# A nanobody interface on a cyanobacterial DUF952 protein

A surface that mixes acidic and greasy side chains poses a double problem: a binder must cover the nonpolar patches while giving nearby carboxylates a partner or access to water. The site on this DUF952 domain-containing protein from Cyanophyceae was such a surface. All structures and binding outcomes described here were computed, and none was measured.

Target: MQIVFHIVARKETENRKSRAYYEPSSLLTEGFIHCSYLHQVCRVANLFYQGQTDLLLMEIDKTKIGCQVIDEDLYDSGETFPHVYGKIPWYAVIAVHEFPTNEDGTFNLPSSVVAK

Starting nanobody: EVQLVESGGGLVQAGGSLRLSCAASGSISRIIVMGWYRQAPGKQRVVVASITRRGIAIYSNSVKGRFTISRDNAKNTVYLQMNSLKPEDTAVYYCWLRDKNRKYYWGQGTQVTVSS

Backbone model:
């Protein structure tokens, strides 16, 4: 099983019971859904989500996504990220974790993701 | 400085077609995604379609099957072929792009009016 993670505002998940797919506005505005492998999650959060609250971390079975997933470095960051070129079926989502913001606006991996 | 210039808008009867184009010029960093927003009178601006460097197109549900977005990377130009137009498509249409520095640019817009 190959796992990717997606950082999302809670409000973007509120349609889960009424929709077969996760289809965030960023799919249209970015052209893809940005995901991260486990080791990339906190770096992405600390670079792009600093100080943001009420976030969730979606744990996704990459093999169940269905549409094209490309590991690429579009923004010259120095590493590739998995980009999903379509909507993600909710059945591909294994778990949705709370992703709390530290007092200084930074992030750590939630304990629900770390199996220790 | 990046400039976006739209063209191809106008008045058309319901069921008709229009083709919008938008050329980007100036000091252009690598363009990651290009697309179109529209804004109807008294409404918020909404995304209509986007297309990535790889040619992967994403559409809003309201236009899927009727509109086709395409892109000429050599000319830094994006097109929107609008078929089966409806009065609900009446809006100012703005092209936009996002570059490798994650910065958005948008044009001044072109009016599309669809009469019943």
């Amino acid at each position: 099983m190959q796992i990717v993670f997606h950082i999302v505002a809670r409000k973007e998940t509120e349609n889960r019971k009424s929709r077969a797919y996760y289809e965030p506005s960023s799919l249209l505005t970015e052209g893809f859904i940005h995901c991260s492998y486990l080791h990339q999650v906190c770096r992405v959060a600390n670079l792009f989500y600093q100080g943001q609250t009420d976030l969730l971390l979606m744990e996704i079975d990459k093999t169940k996504i269905g549409c094209q997933v490309i590991d690429e470095d579009l923004y010259d960051s120095g590493e590739t990220f998995p980009h999903v070129y379509g909507k993600i079926p909710w059945y591909a989502v294994i778990a949705v974790h709370e992703f709390p913001t530290n007092e200084d606006g930074t992030f750590n991996l939630p304990s629900s993701v770390v199996a220790k | 400085e990046v400039q976006l210039v739209e063209s191809g808008g106008g008045l058309v009867q319901a069921g008709g077609s229009l083709r919008l184009s938008c050329a980007a010029s100036g000091s252009i960093s690598r363009i990651i995604v290009m697309g179109w927003y529209r804004q109807a009178p008294g409404k918020q601006r909404v995304v209509v379609a986007s297309i990535t460097r790889r040619g992967i197109a994403i559409y809003s549900n309201s236009v899927k099957g009727r509109f086709t977005i395409s892109r000429d990377n050599a000319k830094n130009t994006v097109y929107l072929q609008m078929n089966s137009l409806k009065p609900e498509d009446t809006a100012v249409y703005y092209c936009w792009l996002r570059d490798k520095n994650r910065k958005y640019y948008w044009g001044q817009g072109t009016q599309v009016t669809v009469s019943s």

Residues were numbered sequentially along each chain, without an antibody numbering scheme. Each round tested one nanobody mutation against the parent sequence, meaning the best design up to that point.

## CDR1 at the target's helix and loop

Round 1 changed valine 33 to methionine, and predicted affinity was lower. Valine had rested against the target's Glu30, in a helical stretch beginning at Leu27, whereas the mutant could not be placed reliably. A longer side chain may have been hard to accommodate there.

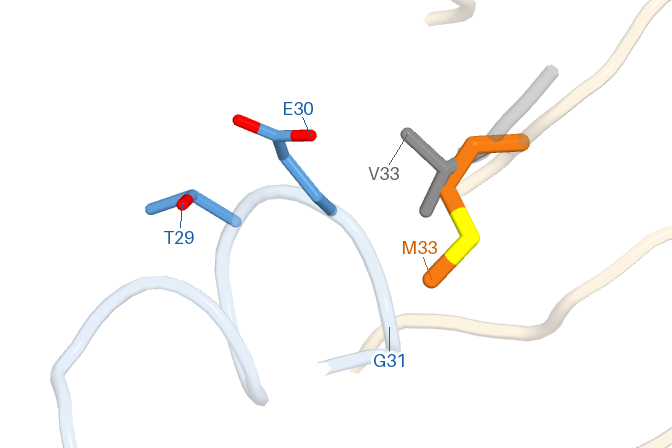
Valine 33 to methionine near target Thr29, Glu30 and Gly31, with the old side chain gray, the new one orange and target residues blue. In every panel, a dashed line is a polar contact in that particular model; some don't hold up in repeat predictions, and the text doesn't count them.

In round 2, isoleucine 32 to methionine made predicted binding much weaker. Isoleucine had lain against the target's loop residues Leu74 and Tyr75, and no dependable complex emerged without it. Both side chains are nonpolar, which suggested that the branched shape mattered.

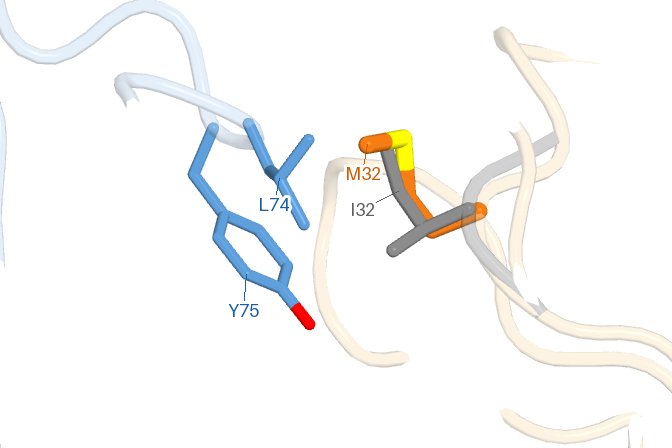
Isoleucine 32 to methionine beside target Leu74 and Tyr75.

## The CDR2 flank and the charged contacts

Isoleucine 58 to tryptophan, in round 3, left computed binding about level. The indole kept isoleucine's contacts with target Leu27 and Leu28 and also reached Glu23, forming a hydrogen bond. These additions brought no evident gain, and isoleucine stayed.

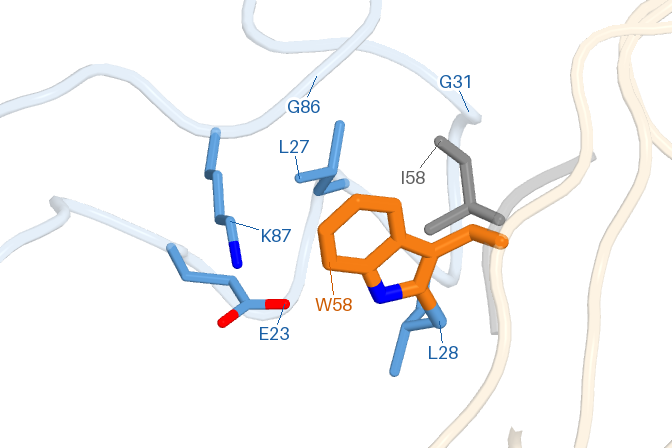
Isoleucine 58 to tryptophan near target Glu23, Leu27 and Leu28.

Round 4 took CDR3 arginine 102 to lysine, with little change in predicted affinity. Arginine had touched target Phe48 and Tyr75, while lysine touched only Tyr75. The Phe48 contact therefore appeared dispensable, although the parent sequence kept arginine.

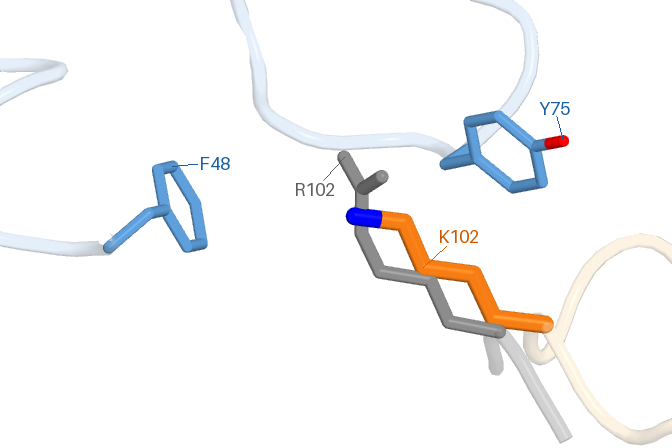
Arginine 102 to lysine beside target Phe48 and Tyr75.

Arginine 54 to lysine was likewise neutral in silico in round 5, and was not adopted. Lysine preserved the salt bridge to target Glu72 but gave up contact with Ile70, suggesting that charge mattered more than packing along this strand.

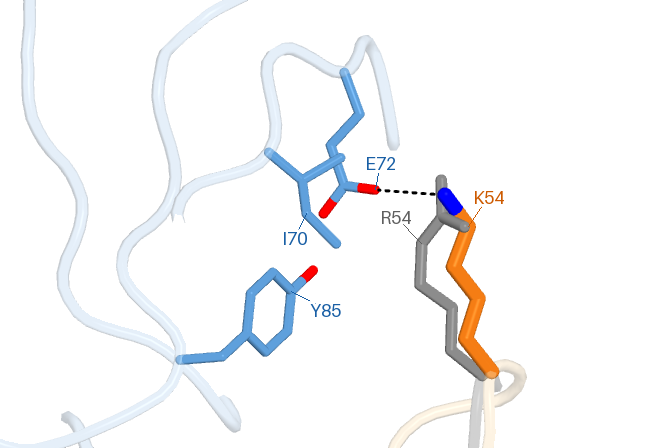
Arginine 54 to lysine near target Ile70, Glu72 and Tyr85.

In round 6, CDR3 arginine 98 to lysine raised predicted affinity. Arginine had both leaned on target Glu30 and formed a salt bridge with it. Lysine kept the bridge and packed against Tyr75 instead, so its slimmer chain may have served the acid and the ring together. Lys98 entered the parent sequence.

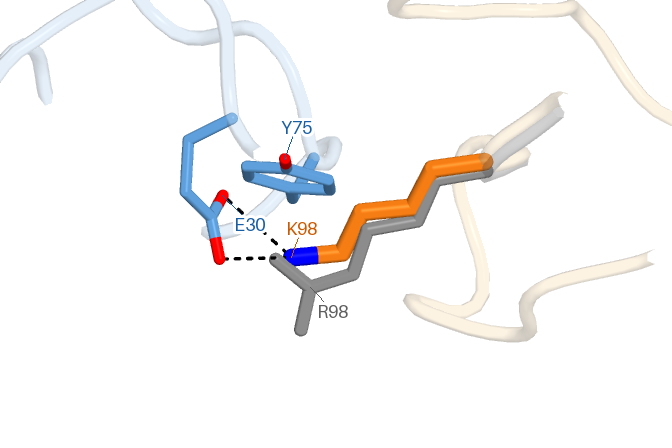
Arginine 98 to lysine beside target Glu30 and Tyr75.

## Along the helix and across to Tyr75

Round 7 changed valine 33 to tyrosine, and computed binding fell sharply. In place of valine's contact with target Glu30, there was no trustworthy bound arrangement. Together with the methionine result, this pointed to limited room.

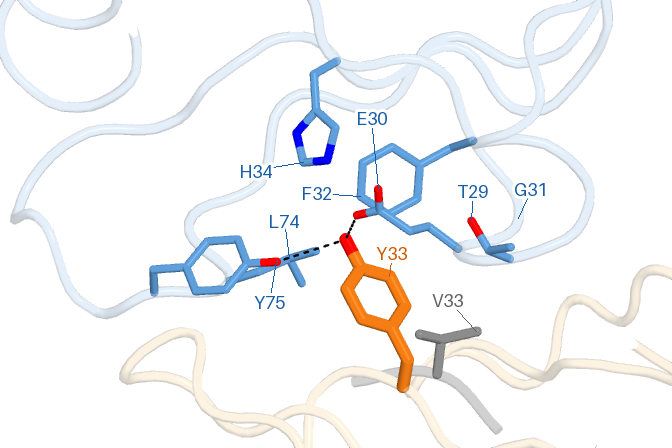
Valine 33 to tyrosine among target residues including Glu30, Phe32, His34 and Tyr75.

CDR2 serine 50 to arginine, in round 8, was expected to hurt considerably. Serine had hydrogen-bonded to the backbone of target Leu28, and the mutant's placement was uncertain. Arginine can also donate hydrogen bonds, but was probably too long for so close an approach.

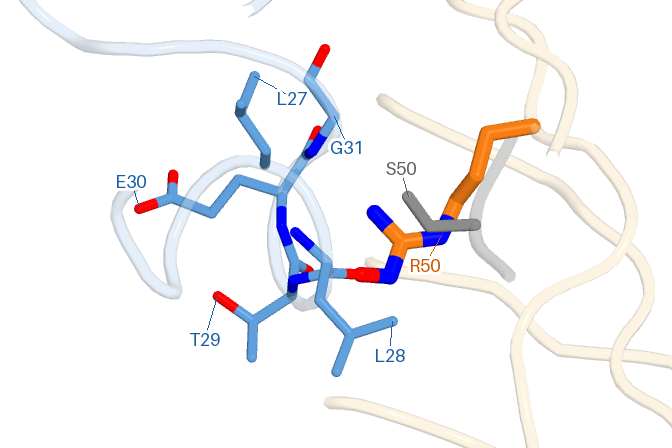
Serine 50 to arginine beside target residues Leu27 through Gly31.

Predicted binding was weaker when round 9 changed arginine 102 to valine. Valine still met target Tyr75 but missed Phe48, and the nanobody's Val33 lost contact with Glu30. Because lysine had also missed Phe48 without penalty, lost length or positive charge was the likelier cause.

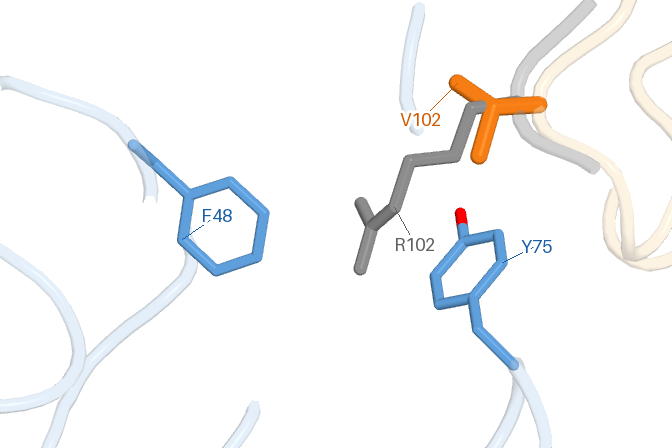
Arginine 102 to valine beside target Phe48 and Tyr75.

Round 10, CDR2 tyrosine 59 to tryptophan, made no appreciable difference to computed binding. Either ring only grazed target Leu28, so the extra surface apparently went unused. Tyrosine remained.

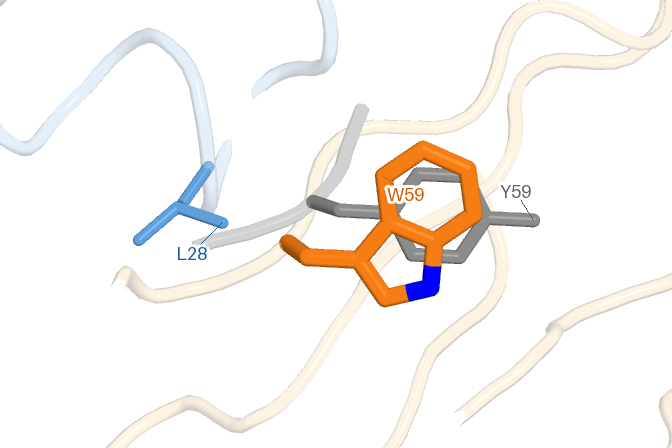
Tyrosine 59 to tryptophan near target Leu28.

## CDR1 and CDR2 against the loop and helix

In round 11, arginine 30 to tyrosine gave a much lower predicted affinity. This CDR1 arginine had formed a salt bridge with target Asp76 and a hydrogen bond to the Leu74 backbone. The mutant yielded no convincing complex, plausibly because a neutral phenol could not fill both roles.

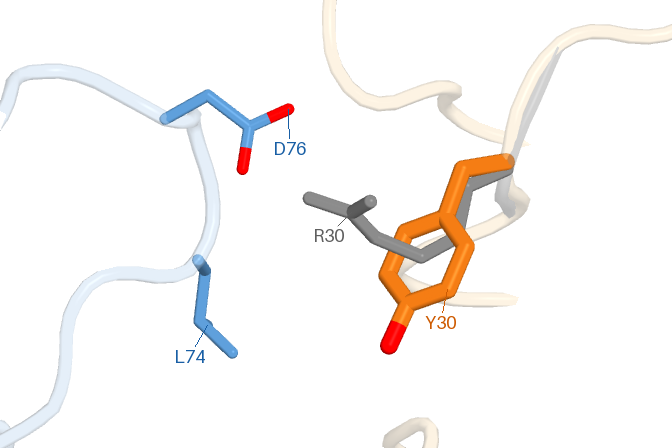
Arginine 30 to tyrosine near target Leu74 and Asp76, with the variant laid onto the earlier design's pose.

Valine 33 to isoleucine matched the parent sequence in silico in round 12, and was not retained. Isoleucine sat against target Glu30 as valine had. The position thus seemed to accept compact, beta-branched side chains more readily than longer or bulkier ones.

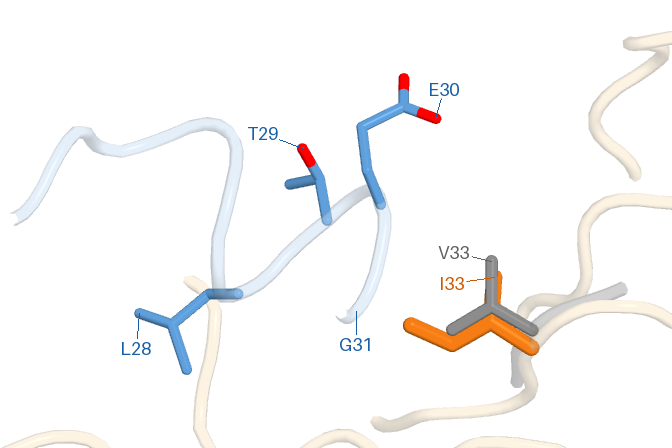
Valine 33 to isoleucine beside target residues Leu28 through Gly31.

Round 13 changed isoleucine 58 to leucine, and predicted binding was stronger. Packing shifted from target Leu27 and Leu28 to Leu27 and Gly31. Elsewhere, the nanobody's framework Val47 gained contact with Thr29, while its Val33 left Glu30. Moving the branch point outward may have let the side chain settle against the glycine, which leaves its backbone exposed. Leu58 was carried forward.

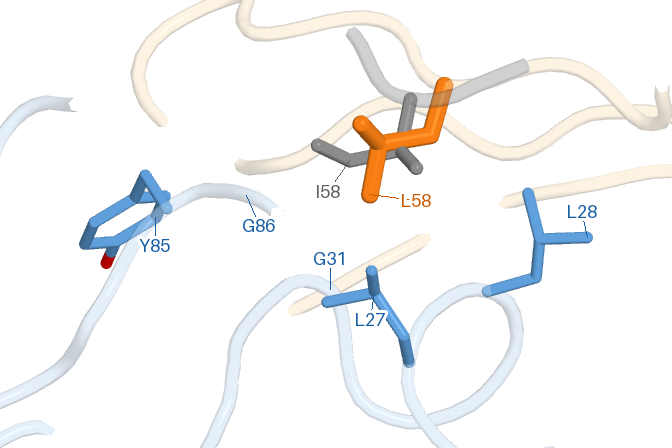
Isoleucine 58 to leucine near target Leu27, Leu28, Gly31 and Tyr85.

With serine 50 to tryptophan in round 14, computed binding went down steeply. Serine's hydrogen bond to the target's Leu28 backbone gave way to a model with no reliable binding geometry. Chemically different large residues had now fared alike here, implicating size or the loss of the hydroxyl.

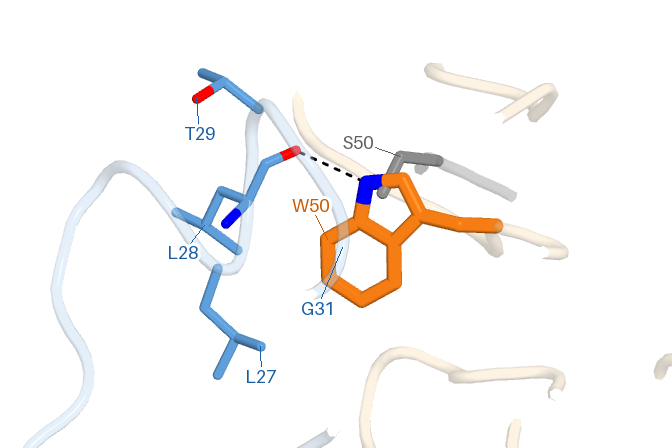
Serine 50 to tryptophan near target Leu27, Leu28, Thr29 and Gly31.

## CDR3 and the CDR2 face

CDR3 tyrosine 104 to leucine underperformed in silico in round 15. Tyrosine had packed against target Thr29 and hydrogen-bonded to both its backbone and Glu30. Leucine, shorter and lacking a hydroxyl, made no persistent contact. The nanobody's Val33 returned to Glu30, but evidently did not compensate.

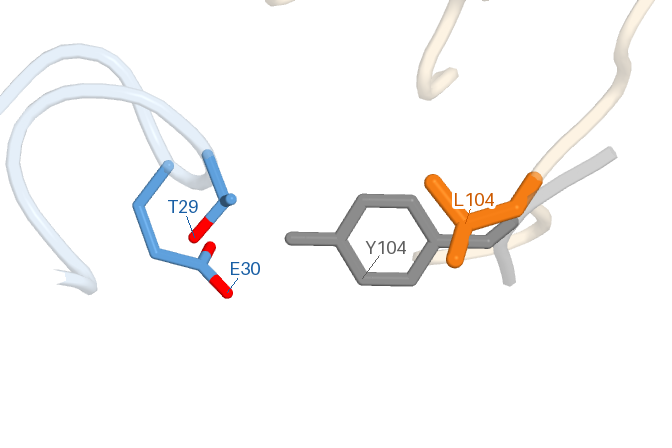
Tyrosine 104 to leucine beside target Thr29 and Glu30.

Round 16, arginine 102 to serine, left predicted binding far weaker. Where arginine had reached target Phe48 and Tyr75, serine only brushed Tyr75, and the nanobody's Val47 lost Thr29. Across lysine, valine and serine, the penalty appeared with loss of length and charge and grew as the Tyr75 contact faded.

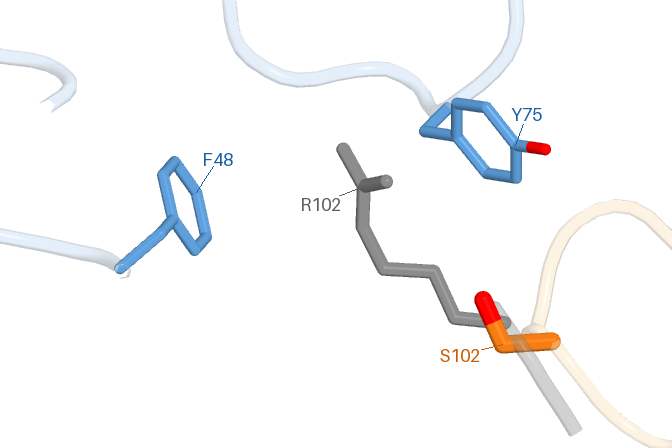
Arginine 102 to serine beside target Phe48 and Tyr75.

Predicted affinity held steady for tyrosine 59 to isoleucine in round 17, and tyrosine again stayed. Both residues made only glancing contact with target Leu28, consistent with a peripheral position. The nanobody's Val47 lost Thr29 here too, suggesting that this contact counted for little.

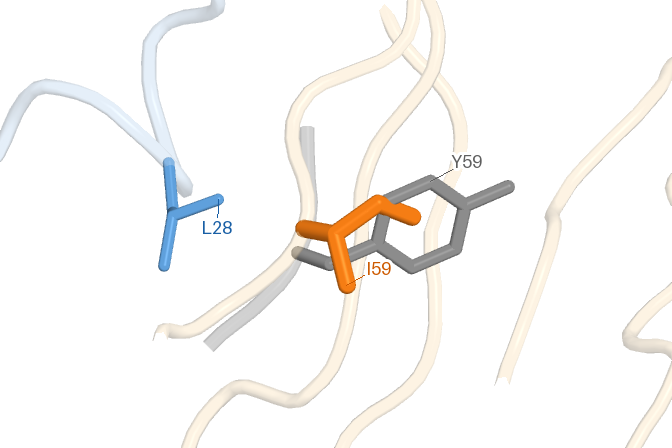
Tyrosine 59 to isoleucine near target Leu28.

In round 18, CDR2 threonine 52 to valine outperformed the parent sequence in silico, and was kept. Both residues packed against target Gly31 and Tyr85, and the nanobody's Val47 again lost Thr29, so the contacts alone did not explain the gain. Valine replaces threonine's hydroxyl with a methyl group, which may have spared the cost of burying an unpaired polar group.

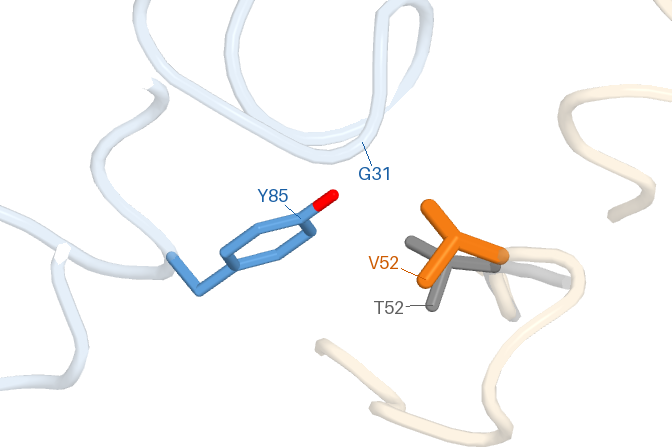
Threonine 52 to valine beside target Gly31 and Tyr85.

## The assembled interface

The best design combined Lys98, Leu58 and Val52. Its predicted binding was much stronger than that of the starting nanobody, although confidence in the modelled interface was only moderate. In that model, Leu58 touched target Leu28 as well as Leu27 and Gly31.

Final nanobody: EVQLVESGGGLVQAGGSLRLSCAASGSISRIIVMGWYRQAPGKQRVVVASIVRRGIALYSNSVKGRFTISRDNAKNTVYLQMNSLKPEDTAVYYCWLKDKNRKYYWGQGTQVTVSS

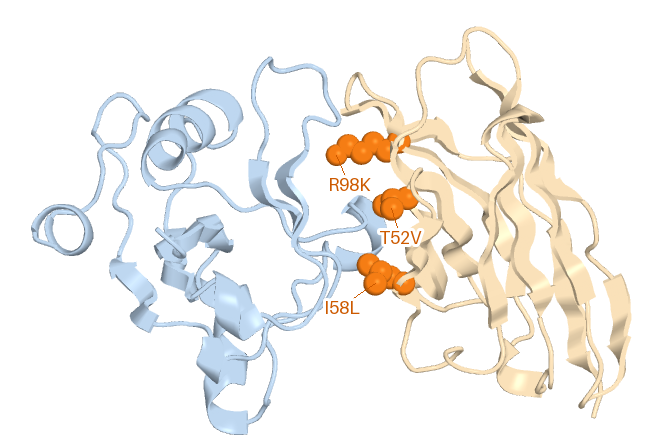
The whole final complex, with the target pale blue, the nanobody pale orange and side chains that differ from the start as orange spheres.

## Side-chain preferences of the site

The predictions favored positive partners for the target's acids: nanobody Arg30 for Asp76, Lys98 for Glu30, and arginine or lysine at position 54 for Glu72. They also favored branched nonpolar residues, with Ile32 against target Leu74 and Tyr75, Val52 against Gly31 and Tyr85, and Leu58 against Leu27 and Gly31. Nanobody Ser50 and Tyr104 supplied hydrogen bonds to the helix backbone, and position 102 did best with a long, basic side chain reaching Tyr75. Nanobody Val47, Ile56, Trp96 and Lys100 also made contacts, but were never varied.

The predictions argued against large residues at nanobody position 50, methionine at 32, methionine or tyrosine at 33, short neutral residues at 102, and giving up the polar contacts of Arg30 or Tyr104. Extra aromatic bulk at 58 or 59 offered no computed benefit. Every predicted gain came from a conservative mutation that adjusted shape or polarity at an existing contact.